Q: The target is a DUF3024 domain-containing protein from bacteria, and the starting binder is an antibody Fv, a heavy-chain and a light-chain variable domain. Residues are numbered sequentially along each chain.
Target sequence: MALTEVQRAQVDKLLTAYCAKRVPPAVQPKVRLGYRIEGNAVILFEERPAFQPPHDWQELVIAKFTYVGTKREWQLYCQHRDLRWHSYQALPAASSFAKLLDEVDADPTGIFWG
Starting binder: VH: QVQLQETGGGLVQPGGSMKISCVTSGFKLKYKSMSWVRQSPGKGLEWVAEIEPEMFDYTTYYAPSVKGRFTVSRDDSQNMVYLQMNNLRAEDTGIYYCAQTWPKTRKFEYWGQGTTVTVSS VL: DIVLTQTPLTLPVSPGQRATISCRASQSLLKNNYLYLNWYQQKPGQPPKLLVHAASNLASGVPARFSGSGSGTDFTLTIHPVEPEDFATYYCQQTLSSPLTFGGGTKLEIK

The predicted pose of the binder on its target:
């Protein structure tokens, strides 16, 4: 089930602010943050220029947030070195998207930004 | 301050067994992968084993040279990491370090001072 | 296993000069736009210390006179200018695949 318009608006507000805050102007020529909404999932990603010509911007996924309507909760996933999505067991779910975003920012395990 | 301290090294005969420990402080061990790396004058630095945090089901990895003989383990509540070494060989001689390991990139950011294991007849 | 070959084995330099240390991998360390190559410094009687990760990113507290570069199979650690505290052994490490492997080391010596 796709996100509601209200949920999309909340995600857009929080992630636009977060991406702008996390990537200060001095580093923006070398790295960008973005997100996309796919159905009930929100994927946060980083972009950097490829090391080889023509140096096109390449995407690296950071985190996935999935809203489960039957539970009325957001679930947080991380990508491990096997390139698969795993439940983020340190804080796997919360009723608030903002709470999970704060956990991703703090990154106590190092799995998101490390 | 992040601190890692290895203990338990010493002299052991070939074919013998030894368990070494790493005491950790200054970070939440439960969130980190931990590795054992050894160093000898003839072979330099050699990665030995890694154990992932509970989030990844405590998955373990071993260098081929030690697989089947060594077992890495952890006790997050006591801030301890262990390496059980069985059927020791002369080539296992070296200084054994524990290192805090980043789970995705596997870089070794903090290292202990090491404990010496000598396998000699 | 990925073999890392460091050159030179020993590098004599005078303080103030440039030191260039090479690490060559038996296969590319570039995957998913990430370079799985780190550099460590080790002084006698001490454990290794992380200097560089992802080929070019300085670890916290590492002076700007250190720099890492390279891609694919060929990587370089550069120290300019060399300071007296930089005389040590330097190791590269790959983390692309198990077993994790290190180069044989390059000893930076006073000329």
């Amino acid at each position: 089930m796709a996100l509601t318009e209200v949920q999309r608006a909340q995600v857009d507000k929080l992630l636009t602010a977060y991406c702008a805050k996390r990537v200060p102007p001095a580093v923006q020529p070398k790295v960008r943050l973005g997100y996309r909404i796919e159905g009930n999932a929100v994927i946060l990603f980083e972009e950097r220029p490829a090391f080889q010509p023509p140096h096109d911007w390449q995407e690296l996924v950071i985190a996935k947030f999935t809203y489960v309507g039957t539970k009325r909760e957001w679930q947080l996933y991380c990508q491990h070195r096997d390139l698969r999505w795993h439940s983020y067991q340190a804080l796997p779910a919360a009723s608030s998207f903002a709470k999970l975003l704060d956990e991703v920012d703090a990154d106590p395990t190092g799995i998101f930004w490390g | 301050q992040v601190q890692l301290q290895e203990t338990g090294g010493g002299l052991v005969q070939p074919g013998g067994s030894m368990k070494i420990s790493c005491v950790t402080s200054g970070f939440k061990l439960k969130y980190k992968s931990m590795s054992w790396v050894r160093q000898s004058p003839g072979k330099g630095l050699e990665w030995v084993a890694e154990i992932e945090p509970e989030m990844f089901d405590y998955t373990t990895y071993y260098a081929p040279s030690v697989k089947g003989r060594f077992t890495v383990s952890r006790d997050d509540s006591q801030n301890m990491v262990y390496l059980q070494m069985n059927n020791l060989r002369a080539e296992d001689t070296g200084i054994y370090y524990c290192a805090q390991t980043w789970p995705k990139t596997r870089k070794f950011e903090y290292w202990g001072q090491g404990t010496t294991v000598t396998v000699s007849s | 296993d990925i073999v890392l070959t460091q050159t030179p084995l020993t590098l004599p330099v005078s303080p103030g000069q440039r030191a260039t240390i090479s690490c060559r991998a038996s296969q590319s360390l570039l995957k998913n736009n990430y370079l799985y190559l780190n550099w460590y410094q080790q002084k006698p009687g001490q454990p290794p210390k992380l200097l560089v990760h992802a080929a070019s990113n300085l670890a916290s507290g590492v002076p700007a006179r250190f720099s890492g570069s390279g891609s694919g199979t060929d990587f370089t650690l550069t120290i300019h200018p060399v300071e007296p505290e930089d005389f040590a052994t330097y190791y590269c490490q790959q983390t692309l695949s198990s077993p994790l492997t290190f180069g044989g080391g390059t000893k930076l010596e006073i000329k």
How does this design sit?

A: It grips a patch of strands and loops centered on target R81. Heavy-chain E50 and E52 form salt bridges with R81, and E52 also hydrogen-bonds to H80. Heavy-chain F56 rests against H80, H86 and I111, while Y31 lies along A90, P108 and T109. On the light chain, L30, N33 and L35 gather around F51. The complexes are modeled and the binding outcomes predicted from them; nothing here is a laboratory measurement.

Q: Take heavy-chain Y31->V + F56->Y with light-chain L30->Q. Y31 and F56 make the contacts just described, and L30 touches F51 and Q52. Does this variant help, hurt, or stay neutral?

A: It hurts, and the predicted loss is large. The model finds no reliable placement for the new side chains, so their contacts can't be read. Two of the edits bring polarity into largely apolar contacts, which may contribute, but the three can't be separated. The starting design remains the best design so far.

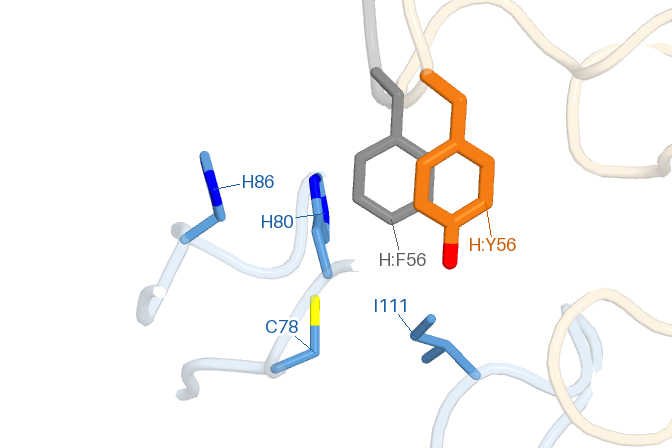
Heavy-chain F56->Y, with the old side chain in gray, the new one in orange and target residues C78, H80, H86 and I111 in blue. These views use one predicted model apiece and draw its polar contacts as dashes; some don't hold up in repeat predictions, and the text doesn't count them.

Q: Next, heavy-chain P103->L + light-chain N57->R. P103, in CDR-H3, gives R81 a backbone hydrogen bond and touches G110 and I111. N57, in CDR-L2, has no lasting contact. Good or bad for binding?

A: Good, with a large predicted gain, so both edits are carried forward. L103 keeps the backbone bond and now lies against T109 and I111. R57 forms a salt bridge with target E46, though it also sits near the positive R48. The new charge pairing probably helps, but the variant doesn't show how much each edit gives.

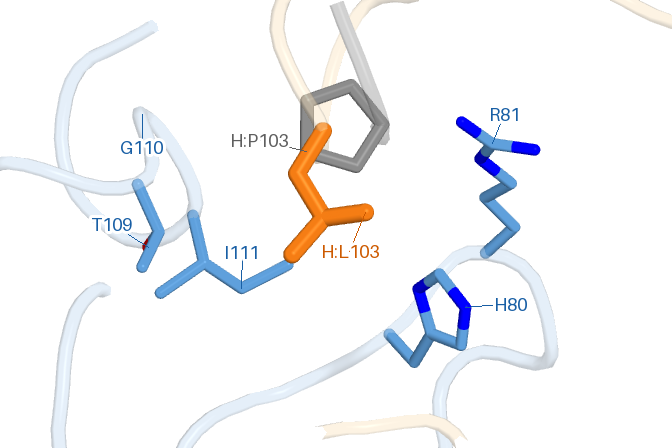
Heavy-chain P103->L beside target residues H80, R81, T109, G110 and I111.

Q: In CDR-H3, R106 lies along R81 despite their matching positive charges, and K107 only grazes G114. Does heavy-chain R106->V + K107->P make this a weaker binder of the target?

A: Yes, a weaker binder by prediction, and plainly so. V106 makes only slight contact with R81, P107 makes none that lasts, and L103 loses its backbone bond to R81. Removing the like charge brings no visible benefit; perhaps the shorter valine gives up too much contact. The best design so far is unchanged.

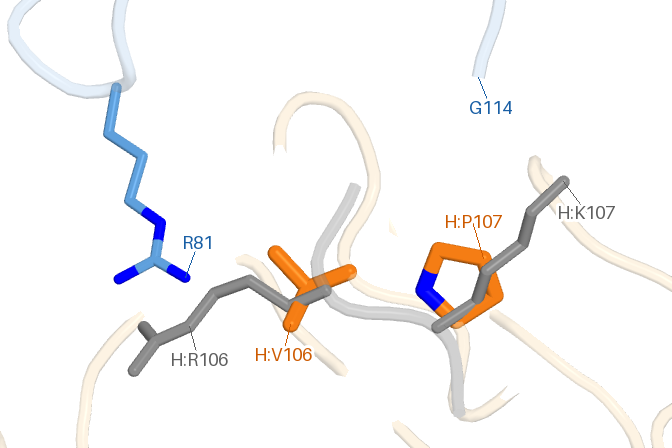
Heavy-chain R106->V + K107->P near target residues R81 and G114.

Q: Could heavy-chain L103->R + light-chain L35->G give a tighter hold? L103 touches T109 and I111 and bonds to R81 through its backbone; L35, in CDR-L1, rests on F51.

A: No, a much looser hold is predicted, and neither edit is kept. The placement is too uncertain to list new contacts. One likely problem is a positive arginine arriving close to positive R81, but the loss of the leucine side chain at light-chain 35 could matter too.

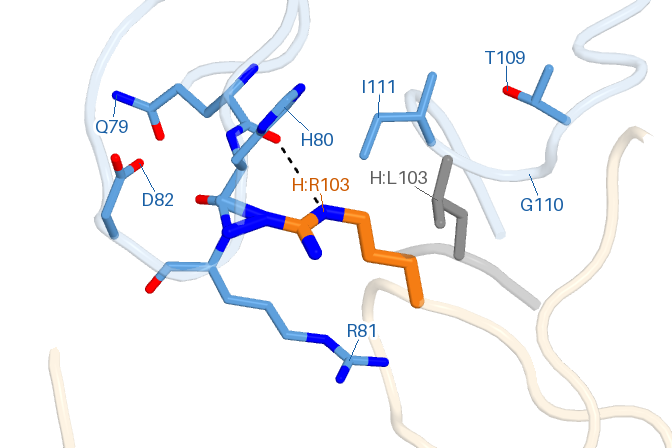
Heavy-chain L103->R with target residues Q79, H80, R81, D82, T109, G110 and I111.

Q: Up, down, or flat: binding after light-chain N32->Q + L35->N? N32 makes faint contact with L60 and L83, and L35 still rests on F51.

A: Up, by a plain predicted margin, and both edits join the best design so far. Q32 now lies against L83, perhaps because its side chain is longer. N35 has no lasting target contact, and L30 also leaves F51. Meanwhile N33 gains a hydrogen bond to the backbone of E59, and S71 touches F51. Which edit matters more is unresolved.

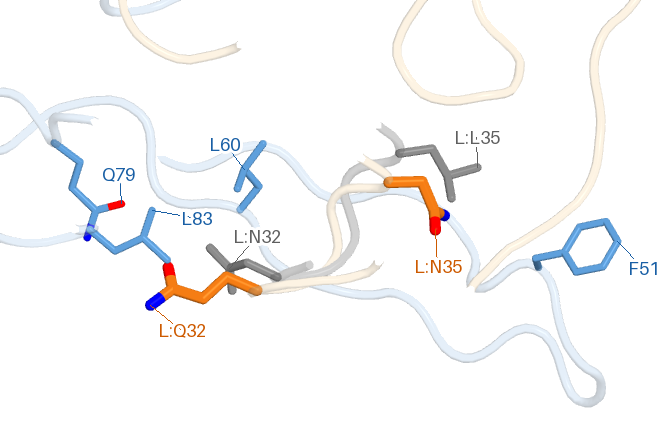
Light-chain N32->Q + L35->N with target residues F51, L60, Q79 and L83.

Q: Heavy-chain K104 brushes several residues, among them L60, Q79 and I111, and the T105 side chain hydrogen-bonds to the backbone of G114. Is binding lower or higher after K104->L + T105->D?

A: Much lower, according to the predictions, so the pair is dropped. No dependable pose emerges to show what replaces the old contacts. The variant removes a positive charge and adds a negative one in the same loop, and that shift is a possible cause.

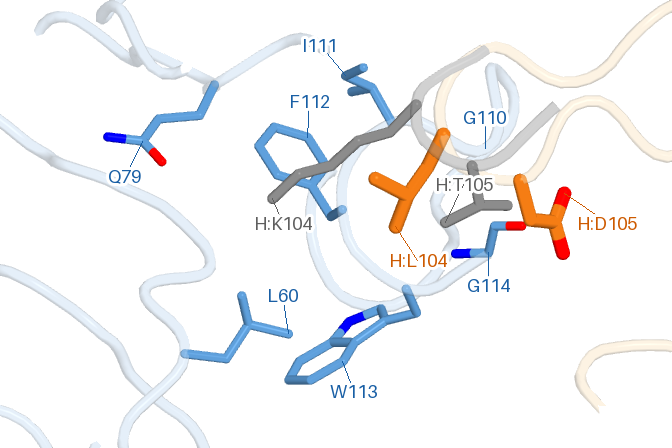
Heavy-chain K104->L + T105->D near target residues L60, Q79, G110, I111, F112, W113 and G114.

Q: Rate heavy-chain Y31->A + light-chain N33->M. Y31 now touches P108 and T109; N33 touches Q58 and bonds to the E59 backbone.

A: It hurts, with a large predicted drop, and the best design so far stands. A31 still reaches P108 and T109. M33 touches A50 and Q58 but loses the bond to E59, as expected when an apolar side chain replaces a polar one. That is the clearer local loss, though it doesn't clear Y31->A of blame.

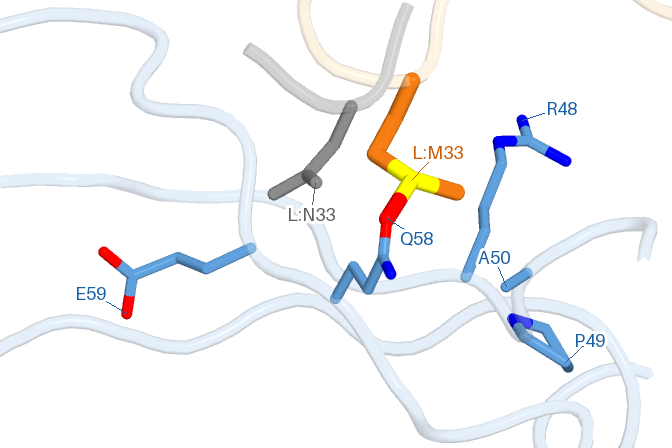
Light-chain N33->M with target residues R48, P49, A50, Q58 and E59.

Q: Heavy-chain F56 now leans on H80, and light-chain K31 on L83. Is F56->I + K31->A good or bad for binding?

A: Bad, and by a wide predicted margin; the variant is set aside. I56 still meets H80, but A31 no longer reaches L83. E52 also loses its hydrogen bond to H80, and N33 its bond to E59. The flat aromatic ring may suit this spot better than a branched aliphatic chain, though the shortened K31 confuses the picture.

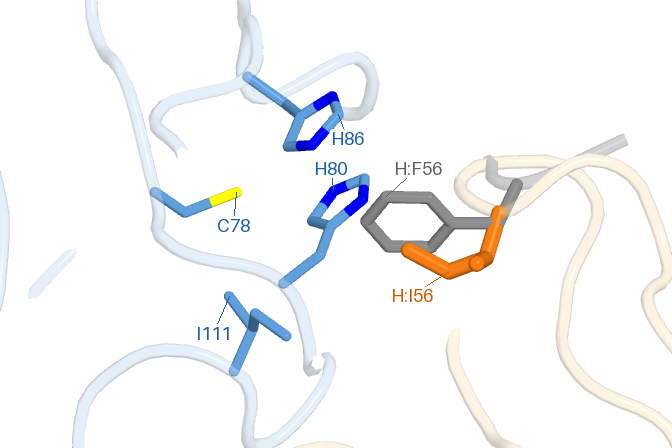
Heavy-chain F56->I with target residues C78, H80, H86 and I111.

Q: Now heavy-chain Y31->N + F56->P, with Y31 still on P108 and T109 and F56 on H80. Is the result a weaker binder?

A: Weaker, yes, by a plain predicted margin, so neither edit is adopted. N31 keeps both neighbors, but P56 leaves H80 and only skims Q89. The binder shifts on the target, and E52 loses its hydrogen bond to H80. Losing the aromatic ring at 56 is a likely contributor.

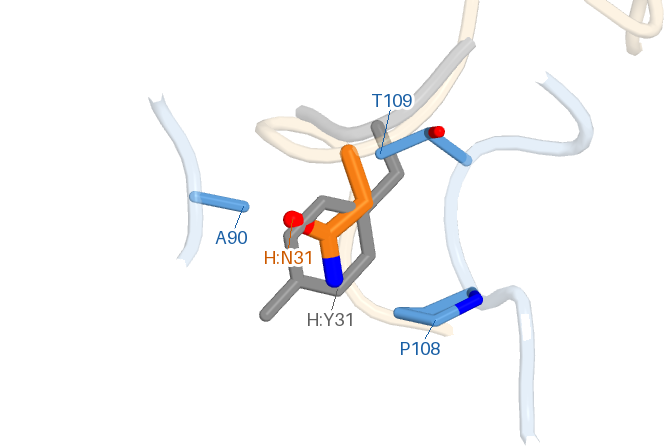
Heavy-chain Y31->N with target residues A90, P108 and T109.

Q: Could heavy-chain E52->Q + K104->R + K107->G tighten the hold? E52 has its salt bridge to R81 and hydrogen bond to H80, K104 brushes its neighbors, and K107 grazes G114.

A: No, the predicted hold is plainly looser, and the best design so far doesn't change. R104 does gain hydrogen bonds to Q79 and the V61 backbone. But Q52 hardly meets R81 and loses H80, while G107 has no lasting contact. A neutral glutamine can't form the salt bridge, which probably outweighs the gains at 104.

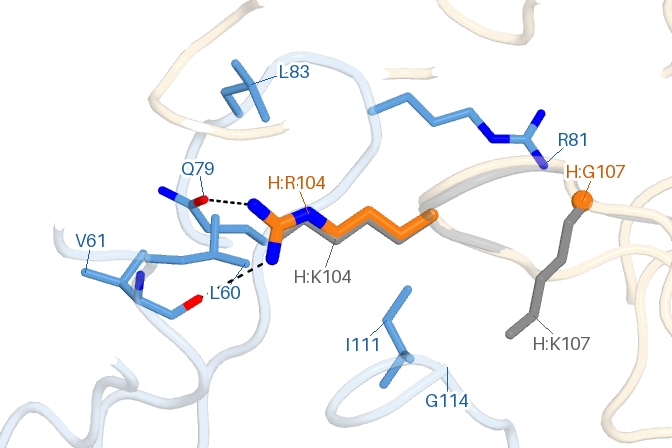
Heavy-chain K104->R + K107->G with target residues L60, V61, Q79, R81, L83, I111 and G114.

Q: Up, down, or flat after heavy-chain K32->R + E50->N? K32 lightly meets P108, T109 and G110; E50 holds R81 by a salt bridge.

A: Down, and far down in the predictions, so both old residues stay. R32 settles against T109, but N50 has no steady contact, and E52 loses its bond to H80. Replacing an acid with a neutral side chain opposite R81 is the likeliest cause.

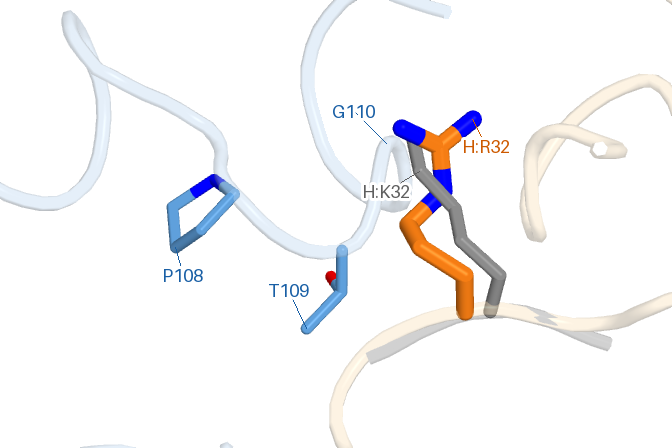
Heavy-chain K32->R with target residues P108, T109 and G110.

Q: Is binding higher or lower after heavy-chain E52->D + K107->H? This keeps an acid opposite R81 and H80, and changes the lysine that grazes G114.

A: Lower, by a large predicted margin; the variant goes no further. D52 keeps the salt bridge and the hydrogen bond to H80, but no longer lies along R81, perhaps because it is shorter. H107 makes no lasting contact, and T105 and light-chain N33 lose their backbone hydrogen bonds. The changes at 52 alone don't explain so large a drop.

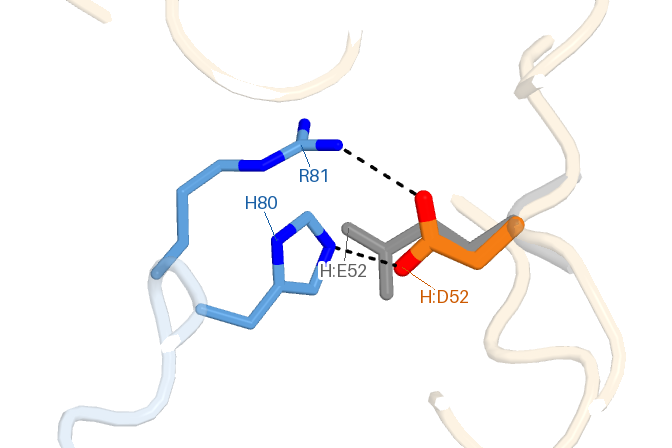
Heavy-chain E52->D near target residues H80 and R81, with the old binder laid onto the new pose.

Q: Does heavy-chain S33->D + L103->F with light-chain N33->F help, hurt, or stay neutral? S33 slightly touches R81, L103 meets T109 and I111, and N33 holds Q58 and E59.

A: It hurts, with a large predicted loss, and the best design so far survives. D33 bonds to H80, but E52 loses its own bond there. F103 spreads over Q79, H80, R81 and I111, and F33 over Q58, E59 and L60. The apolar F33 can't replace asparagine's hydrogen bond, so wider contact doesn't make up for what is lost.

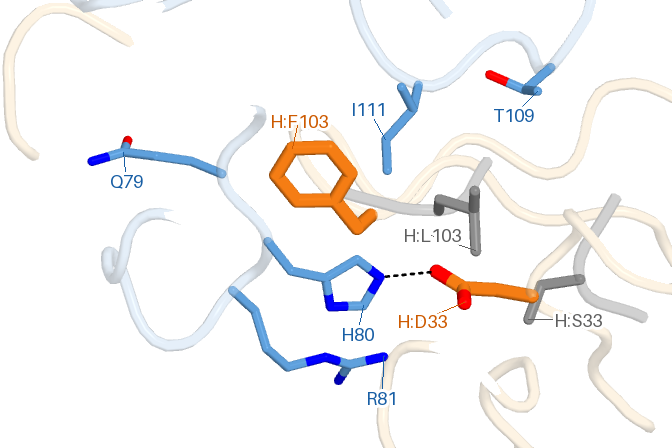
Heavy-chain L103->F + S33->D with target residues Q79, H80, R81, T109 and I111.

Q: Heavy-chain W102 lies against G110 and G114, while heavy-chain F108 and light-chain S98 have no steady contact. Is W102->G + F108->L + S98->D good or bad for binding?

A: Good, by a plain predicted margin, and all three edits are kept. G102 gives R81 a backbone hydrogen bond, Y61 touches R81, and K104 touches Q79. The tryptophan contacts and T105's bond to G114 disappear. L108 and D98 still don't reach the target. Bulk at 102 seems unnecessary, but the gain can't be assigned to one edit.

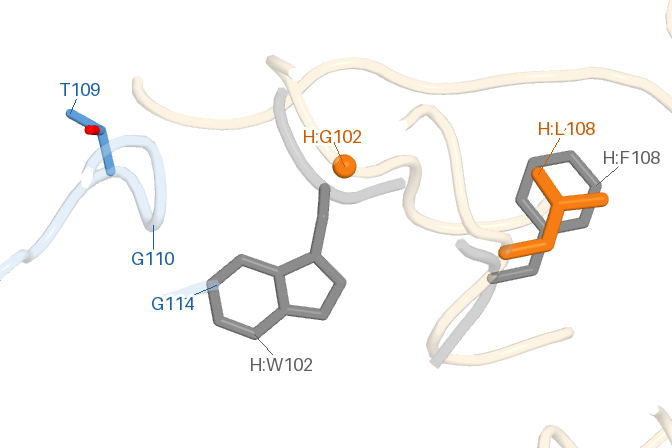
Heavy-chain W102->G + F108->L with target residues T109, G110 and G114.

Q: Which design is best overall?

A: This last variant, predicted to bind far better than the start.
Final binder: VH: QVQLQETGGGLVQPGGSMKISCVTSGFKLKYKSMSWVRQSPGKGLEWVAEIEPEMFDYTTYYAPSVKGRFTVSRDDSQNMVYLQMNNLRAEDTGIYYCAQTGLKTRKLEYWGQGTTVTVSS VL: DIVLTQTPLTLPVSPGQRATISCRASQSLLKQNYNYLNWYQQKPGQPPKLLVHAASRLASGVPARFSGSGSGTDFTLTIHPVEPEDFATYYCQQTLSDPLTFGGGTKLEIK

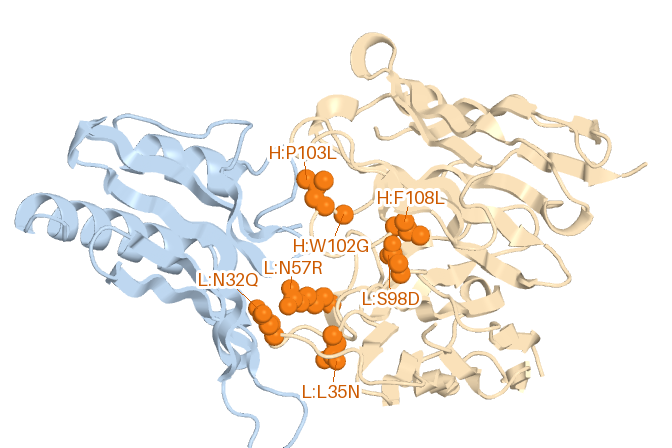
The whole final complex, target in pale blue and binder in pale orange, with side chains that differ from the start as orange spheres.

Q: So what does this target want from a binder?

A: The predictions favor acids facing R81: glutamate at heavy-chain 50 and 52. Neutral replacements lose the salt bridges, and even aspartate at 52 appears in a losing variant. Heavy-chain 56 favors phenylalanine over tyrosine, isoleucine or proline, though each was tried alongside other edits. At 103, leucine fares better than arginine or phenylalanine, with the same caution. Lysine at 104 and arginine at 106 are best kept, while 102 can be glycine.

On the light chain, asparagine at 33 suits Q58 and the E59 backbone; methionine and phenylalanine lose that backbone bond. Arginine at 57 pairs with E46, and glutamine at 32 meets L83. Tyrosine at heavy-chain 31 is the safe choice, but the evidence is weaker, since alanine and asparagine keep its contacts. Above all, avoid neutralizing the acids around R81, or trading light-chain N33's hydrogen bonds for greasy bulk.